Tuning a minibinder against primosomal replication protein N

The target is primosomal replication protein N, a bacterial protein involved in restarting DNA replication. The site spans strands and loops, with a mostly uncharged turn on one side and a stretch rich in histidines and charged residues on the other.

Target sequence: MQTSNSSIDNCLILSGTIATTIKQSLSPIGIPTYSFYLEHRSVQKEVNLERQAWCKIQVILAGNQFSLITQQMKVGGKVRVKGFIHTHKDYNDLNQLVLHTEQIEFID

The starting minibinder has 89 residues and presents five strands and a helix: GKYRIKQTEKKRKYVFGLLEDTYKYEAEAEDGNLKALMAIYINELYADLYIYAVSKKGKEMEAFYLIPKDADIEEILNRALDIAMEQLQ

Structure prediction before any mutation:
Amino acid sequence: MQTSNSSIDNCLILSGTIATTIKQSLSPIGIPTYSFYLEHRSVQKEVNLERQAWCKIQVILAGNQFSLITQQMKVGGKVRVKGFIHTHKDYNDLNQLVLHTEQIEFID
Amino acid sequence: GKYRIKQTEKKRKYVFGLLEDTYKYEAEAEDGNLKALMAIYINELYADLYIYAVSKKGKEMEAFYLIPKDADIEEILNRALDIAMEQLQ
Repeated sequence: MQTSNSSIDNCLILSGTIATTIKQSLSPIGIPTYSFYLEHRSVQKEVNLERQAWCKIQVILAGNQFSLITQQMKVGGKVRVKGFIHTHKDYNDLNQLVLHTEQIEFID
Repeated sequence: GKYRIKQTEKKRKYVFGLLEDTYKYEAEAEDGNLKALMAIYINELYADLYIYAVSKKGKEMEAFYLIPKDADIEEILNRALDIAMEQLQ
């Protein structure tokens, strides 16, 4: 009965640059799915020291509600993504952390 | 049918306190135009499908899908292969 937003937190908000073209497919249960990599770079403070933060994460958008915005997304565009993270495993049991999108908006 | 699918692994073990079933497959299209590796991971919380496929032309795709825990595995594998075949044309 728990959701990611109501009783147990799993919320990542990440801004960055679209690093790859948007790959569109249909999931095996028939849901439109869009995928890209988001590159994040920032300067953060940790114990009053400036820390360079860099990451690249796969972002998945599932559902027809994302069809219009994904048509406007281009490599180099800047977006803010809010969603939940989930660990997927590839064929070799290697973990890959993926951001599953709840909300996405352009920020430039 | 359209694909020859061979199960290459079946195991069950604890992963971070969850009892998880792992099923792995190698597949190829009967016409030789696609080869794929697939894995399904199932535990009490979720079921995930992984696919990596290569066409005869050398095009590649990789995808992760969340699937229903009660999904028909054979049906899901064939649908994932159909999606890969269409995407890699």

All structures here are computed, and every verdict on binding is a prediction drawn from a modelled interface, not a measurement. Each mutant carries binder replacements and is compared with the incumbent, the best design so far.

K24M+Y65V+Q87H changes Lys24, which holds target Tyr91 and Asp93, Tyr65, which lies against target Ser27 and Pro28, and Gln87, which grazes target Ser25. The mutant is predicted to bind far worse. No reliable complex emerges; losing a charge and a ring together may be too much.

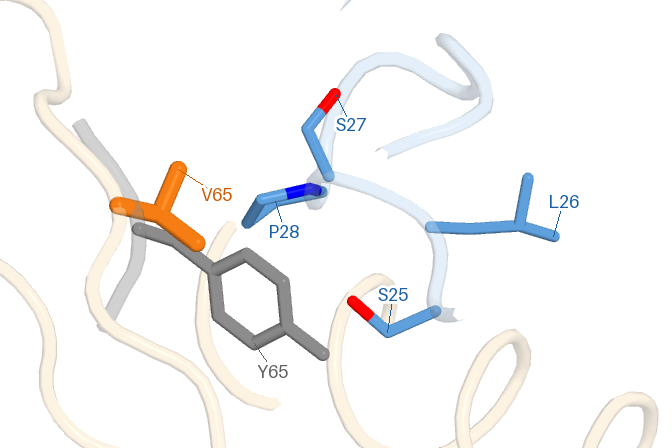
Y65V near target Ser27 and Pro28, with the old side chain gray, the new one orange and target residues blue. Only one of the repeated predictions is pictured each time, with dashes for its possible hydrogen bonds; some don't hold up in repeat predictions, and the text doesn't count them.

In L37F+D48E+I76R, the old residues respectively touch target Tyr91, hydrogen-bond to target His86 and touch target Pro28. This ranks far worse, with no dependable placement. All three side chains grow, so crowding is plausible.

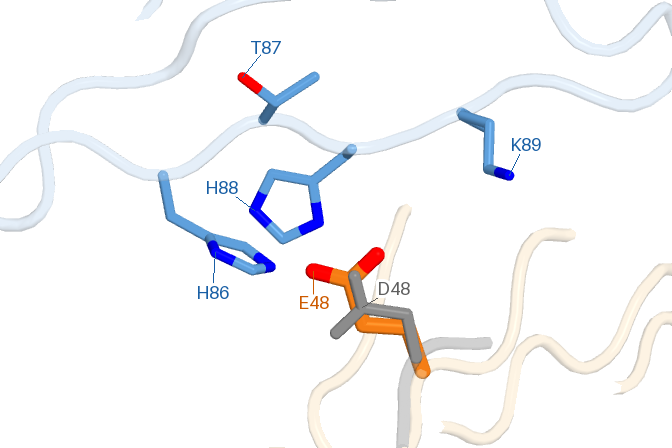
D48E, laid onto the earlier pose, near target His86 and His88.

L18E+Y65F+I83V alters Leu18, which has no lasting contact, and Tyr65 and Ile83, both against target Ser27 and Pro28. It is predicted to bind better and becomes the incumbent. Phe65 keeps the same contacts without a hydroxyl, Val83 meets target Leu26 instead, and Glu18 stays clear. Nonpolar side chains may suit this turn, though no single replacement can be credited.

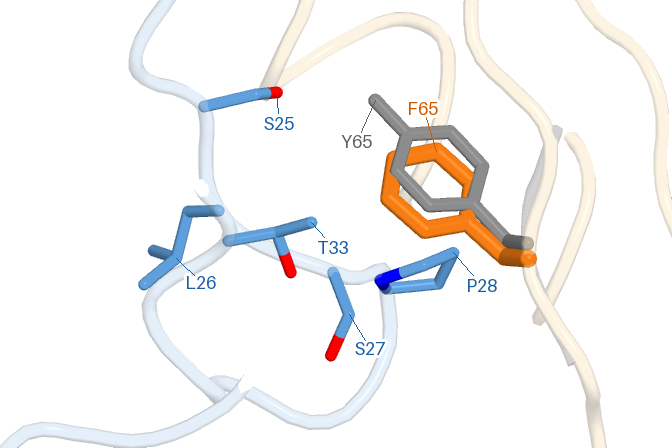
Y65F beside target Ser27 and Pro28.

F16G+F64H+F65Y replaces loop residue Phe16, off the interface, Phe64, against target His88, Asp90 and Gln96, and Phe65, against target Ser27 and Pro28. It is expected to reduce affinity sharply, and the docking is uncertain. The starting design accommodates Tyr65, so suspicion falls more on a flexible glycine or the polar ring at 64.

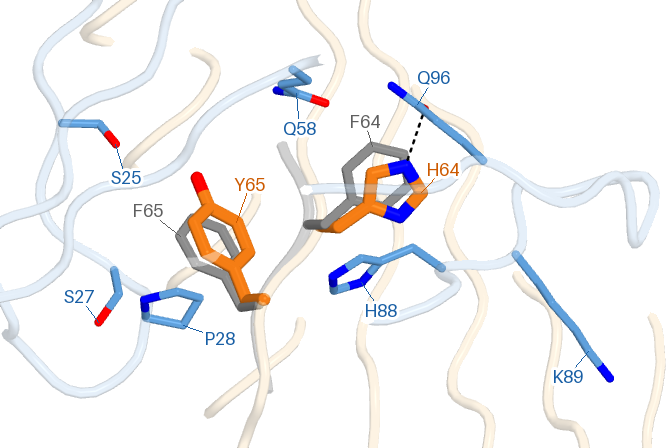
F64H and F65Y near target His88, Gln96, Ser27 and Pro28.

K24V+Y25W+L37Y reworks the surroundings of target Tyr91, which Lys24 grips, Tyr25 brushes and Leu37 leans against. The mutant ranks far worse and yields no trustworthy structure. Valine cannot pair with target Asp93 as lysine does, and the larger rings may crowd the tyrosine.

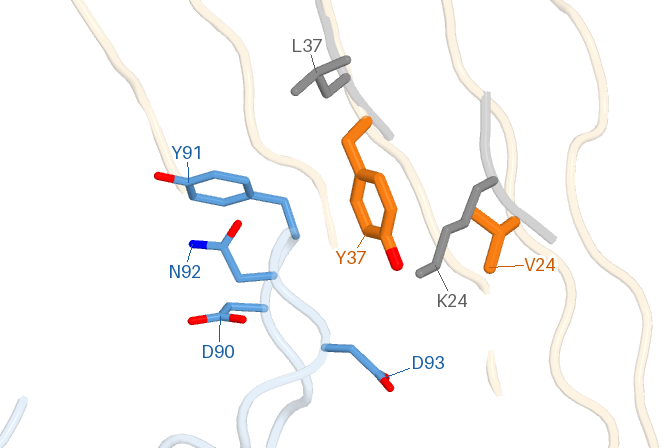
K24V and L37Y around target Tyr91 and Asp93.

L37M+N78Y+Q87L changes Leu37, beside target Tyr91, Asn78, away from the target, and Gln87, now hydrogen-bonded to target Ser25. These replacements are predicted to improve binding and are carried forward. Met37 still touches the tyrosine, Leu87 rests against the serine, and Tyr78 makes no lasting contact. Flexible methionine may fit where rings did not, and the serine apparently needs no polar partner.

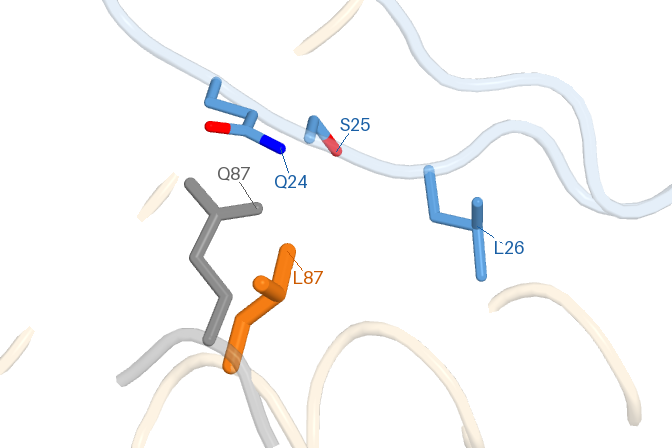
Q87L beside target Ser25.

In Y41R+F64H+V83I, Tyr41 starts against target Lys89 and hydrogen-bonded to target Asp90 and Asp93, Phe64 covers target Gln58, His88, Asp90 and Gln96, and Val83 touches target Leu26. Predicted binding is far worse. Arg41 bonds to the target's Lys89 and Asp90 backbone and pairs with its Asp93, while Ile83 shifts to target Pro28. His64 bonds to target His88 but leaves both glutamines, and binder Glu20, Ala39 and Tyr46 lose contacts. Lost packing may outweigh the polar gains.

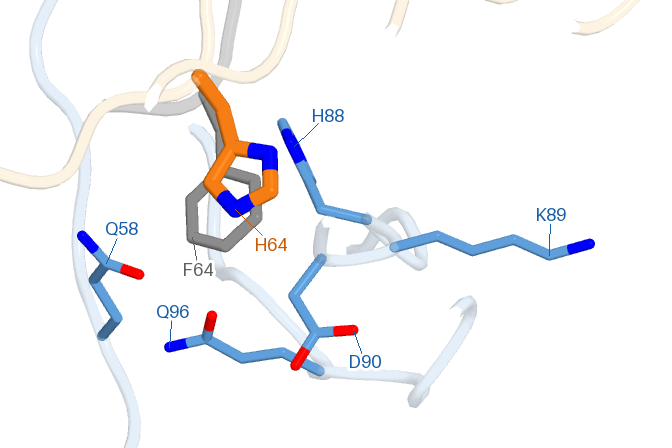
F64H near target Gln58, His88 and Gln96.

E26D+Y50R+L66M replaces Glu26, skimming target Tyr91, Tyr50, against target Asp90 and Tyr91, and Leu66, among target Phe84, His86, His88 and His100. It ranks far worse, without a convincing pose. Arginine may be a poor substitute for the flat ring at 50.

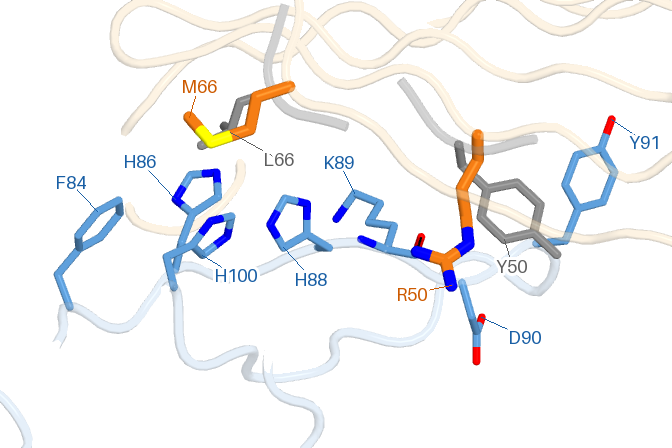
Y50R and L66M near target Asp90, Tyr91, His86 and His88.

Y41N+D48S+F64E alters Tyr41, along the target's Lys89 to Asp93 stretch, Asp48, bonded to target His86 and His88, and Phe64, also against that His88. The mutant is predicted to bind much more weakly. Asn41 scarcely reaches the lysine, Ser48 disengages, Glu64 retains only His88, and binder Leu66 leaves the target histidines. The smaller side chains probably cannot span the gap.

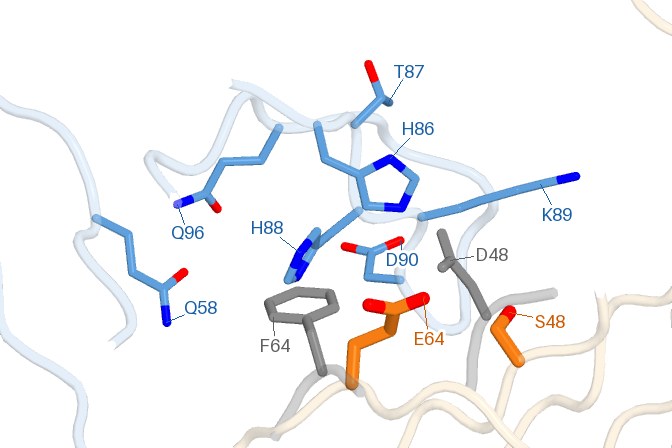
F64E and D48S near target His86 and His88.

E20H+Y25F+L66I changes Glu20, paired with target Lys89, Tyr25, at the edge of target Tyr91, and Leu66, in the target's histidine cluster. It ranks about the same, and the incumbent stays. His20 loses the salt bridge, Phe25 remains marginal, Ile66 gives up target His88, and binder Lys11 parts from target Asp93. Those contacts seem dispensable here.

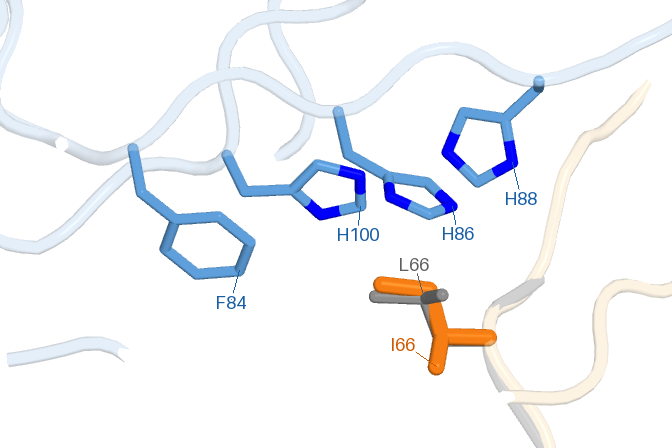
L66I among target Phe84, His86, His88 and His100.

Y41F+F65M+L87Y involves Tyr41, bonded to target Asp90 and Asp93, Phe65, over target Leu26 to Pro28, and Leu87, against target Ser25. It is predicted to impair binding. Phe41 loses its hydrogen bonds, Met65 slides toward target Ile29, and binder Asp48 leaves target His86. Tyr87 gains a bond to the target's Gln24 backbone, apparently too little compensation.

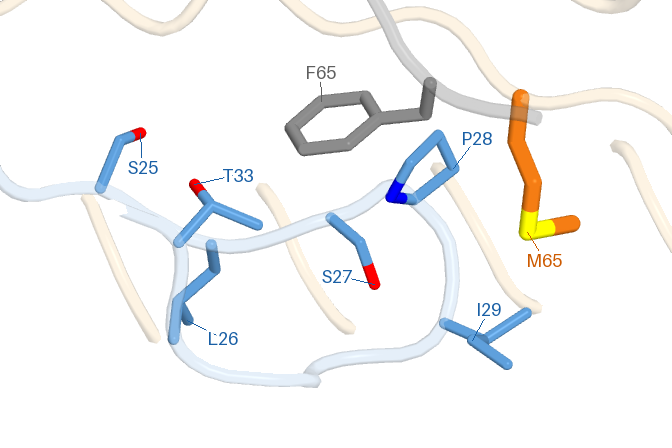
F65M beside target Pro28 and Ile29.

Y41R+L66P+V83I changes Tyr41, along the target's charged stretch, Leu66, among its histidines, and Val83, against its Leu26. The mutant is expected to enhance affinity and takes over as incumbent. Arg41 again forms its backbone bonds and salt bridge, Ile83 stays with the leucine, and Pro66 only skims target Ile29. Binder Glu26 now bonds to target Tyr91 and binder Leu49 reaches target Pro28, while binder Glu20, Ala39 and Tyr46 again lose contacts. This differs from Y41R+F64H+V83I only at 64 and 66, so keeping phenylalanine, adding proline, or both account for the reversal.

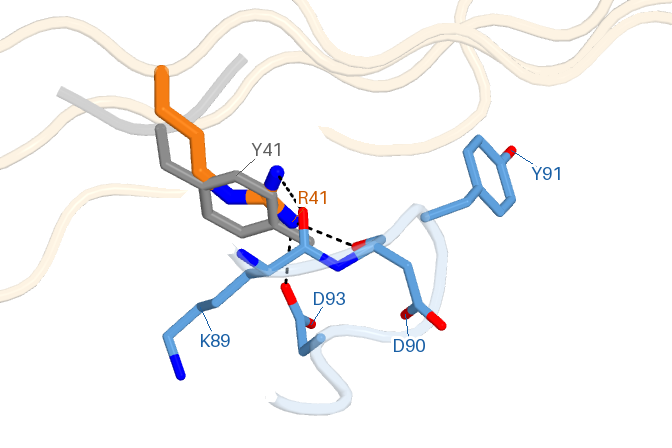
Y41R with target Lys89, Asp90 and Asp93.

V15E+N33K+L77I replaces residues in the first strand, a loop and the helix, none in lasting contact with the target. It is predicted to bind more tightly and is kept. Lys33 and Ile77 remain off the interface, while Glu15 forms a salt bridge with target Lys89. Restoring the acidic partner that Glu20 once supplied is the likeliest explanation, though it is not tested alone.

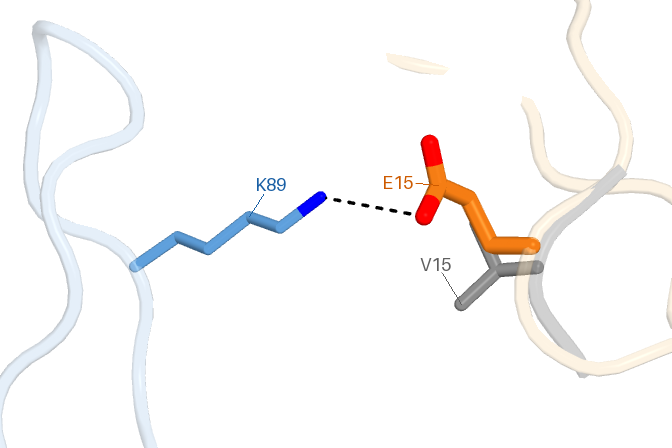
V15E beside target Lys89.

E15M+R41V+R79Y exchanges Glu15, paired with target Lys89, Arg41, paired with target Asp93, and Arg79, against target Pro28. It ranks far worse, and the binder finds no credible position. Removing complementary charges and the backbone bonds of Arg41 probably undermines the fit.

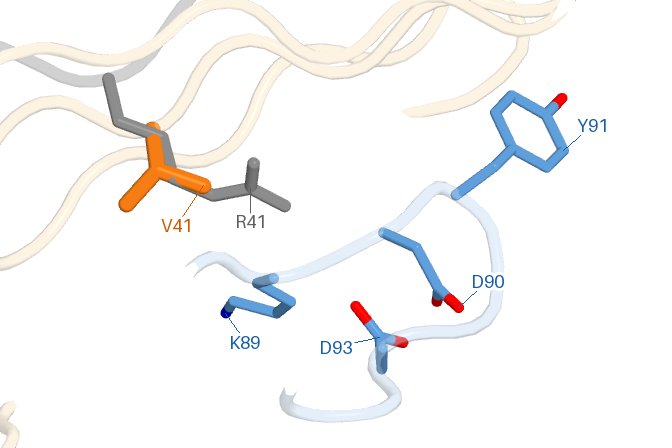
R41V near target Lys89, Asp90 and Asp93.

K11S+E15H+K24I changes Lys11 and Lys24, both paired with target Asp93, and Glu15, paired with target Lys89. A large drop in affinity is expected, and the model cannot settle on a complex. None of the replacements keeps a full charge, which suggests these salt bridges matter collectively.

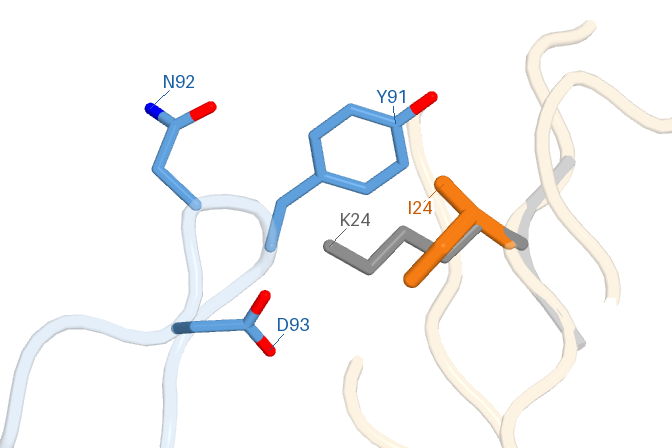
K24I, laid onto the earlier pose, near target Tyr91 and Asp93.

In E26K+R41K+F65L, Glu26 starts bonded to target Tyr91, Arg41 to the target's Lys89 and Asp90 backbone, and Phe65 covers target Leu26 to Pro28 and Thr33. The mutant is predicted to bind worse. Leu65 keeps the same neighbors and Lys41 still pairs with target Asp93, but those hydrogen bonds disappear, as does the salt bridge of binder Glu15. Charge alone may not replace arginine's broad hydrogen-bonding group.

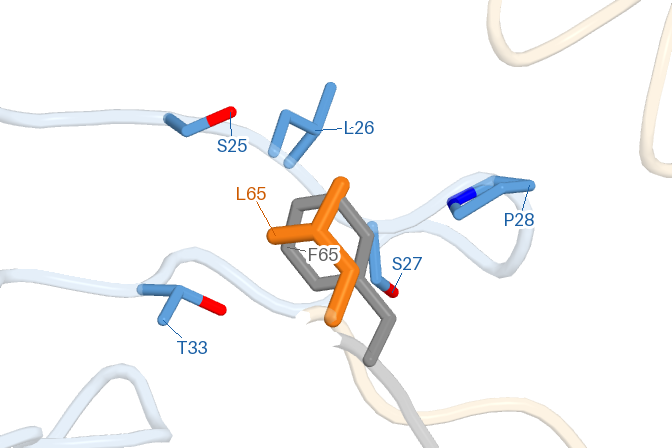
F65L against target Leu26, Ser27, Pro28 and Thr33.

R79I+I83F+L87T resurfaces the helix, where the old residues touch target Pro28, Leu26 and Ser25 respectively. It ranks far worse. Ile79 keeps its contact and Phe83 spreads onto the serine, but Thr87 falls away, binder Leu49 leaves the proline and binder Phe65 leaves target Thr33. The bulky ring at 83 may wedge the surfaces apart.

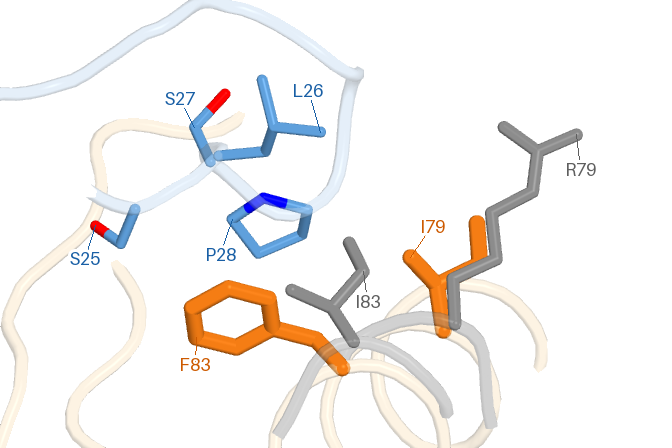
I83F and R79I along target Ser25, Leu26 and Pro28.

Y50L+E62R+F65T replaces Tyr50, against target Asp90 and Tyr91, Glu62, close to the like charge of that aspartate, and Phe65, over the target's Pro28 turn. Binding is predicted to be far weaker, with no well-defined pose. Any relief of repulsion is presumably outweighed by losing both rings.

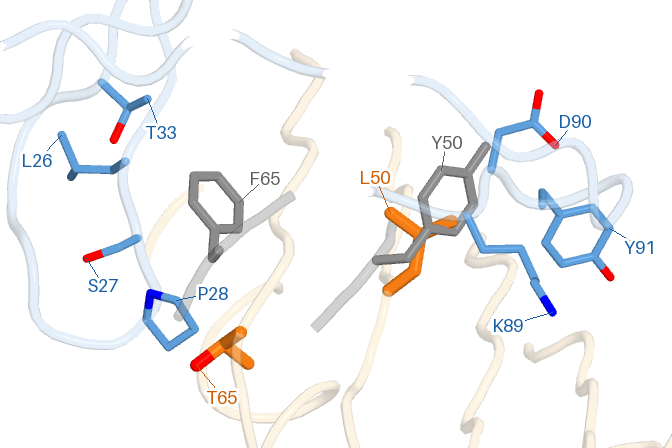
F65T and Y50L near target Pro28, Thr33, Asp90 and Tyr91.

E15S+F64Y+F65Y changes Glu15, paired with target Lys89, Phe64, against target His88 and Gln96, and Phe65, over the turn and target Thr33. This mutant ranks far worse. Ser15 offers the lysine only a hydrogen bond, Tyr64 keeps its neighbors, and Tyr65 bonds to target Ser25 and the Leu26 backbone but leaves Thr33. The weakened charge pairing and the cost of burying hydroxyls may contribute, but the contacts do not fully explain so large a fall.

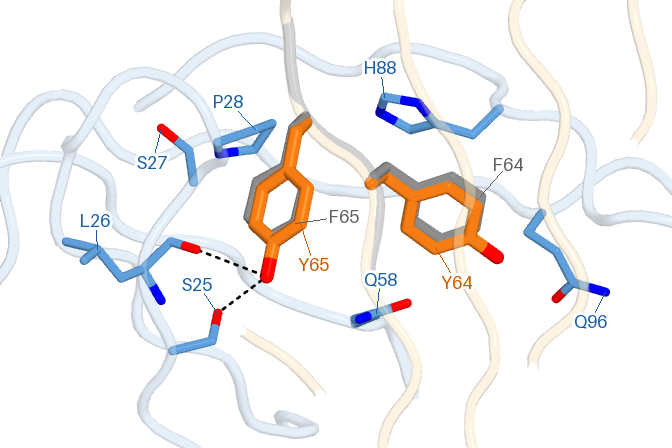
F65Y and F64Y near target Ser25, Leu26, His88 and Gln96.

The best design overall is the one completed by V15E+N33K+L77I. It also carries L18E, L37M, Y41R, Y65F, L66P, N78Y and Q87L, with position 83 back at isoleucine. It ranks far better than the start and has a confidently modelled interface.

Final sequence: GKYRIKQTEKKRKYEFGELEDTYKYEAEAEDGKLKAMMAIRINELYADLYIYAVSKKGKEMEAFFPIPKDADIEEIIYRALDIAMELLQ

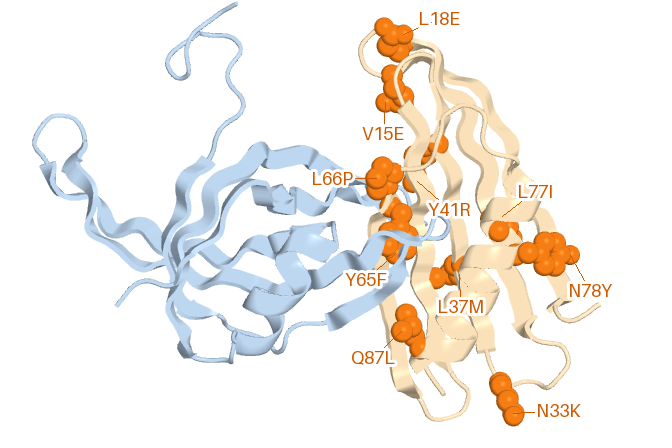
The final complex, with the target pale blue, the binder pale orange and side chains that differ from the start as orange spheres.

The predictions favor a binder that combines charge pairing on one side with nonpolar packing on the other. Target Asp93 wants positive partners, here Lys11, Lys24 and Arg41, with the arginine also bonding to the target backbone. Target Lys89 favors an acid such as Glu15. Target Tyr91 is best enclosed by binder Lys24, Met37 and Tyr50, with hydrogen bonds from Thr8 and Glu26. Phenylalanines suit both 64, against target His88 and Gln96, and 65, over the target's Leu26 to Pro28 turn, backed by aliphatic Leu49, Ile76, Ile83 and Leu87. Contacts with target His86 appear optional.

Since replacements always come in groups, the cautions are inferences: avoid stripping the charges around target Lys89 and Asp93, shortening the side chain at 41, putting rings at 37 or 83, removing the ring at 50, or making 64 and 65 smaller or more polar. An extra hydrogen bond seldom appears to repay lost packing or a lost salt bridge.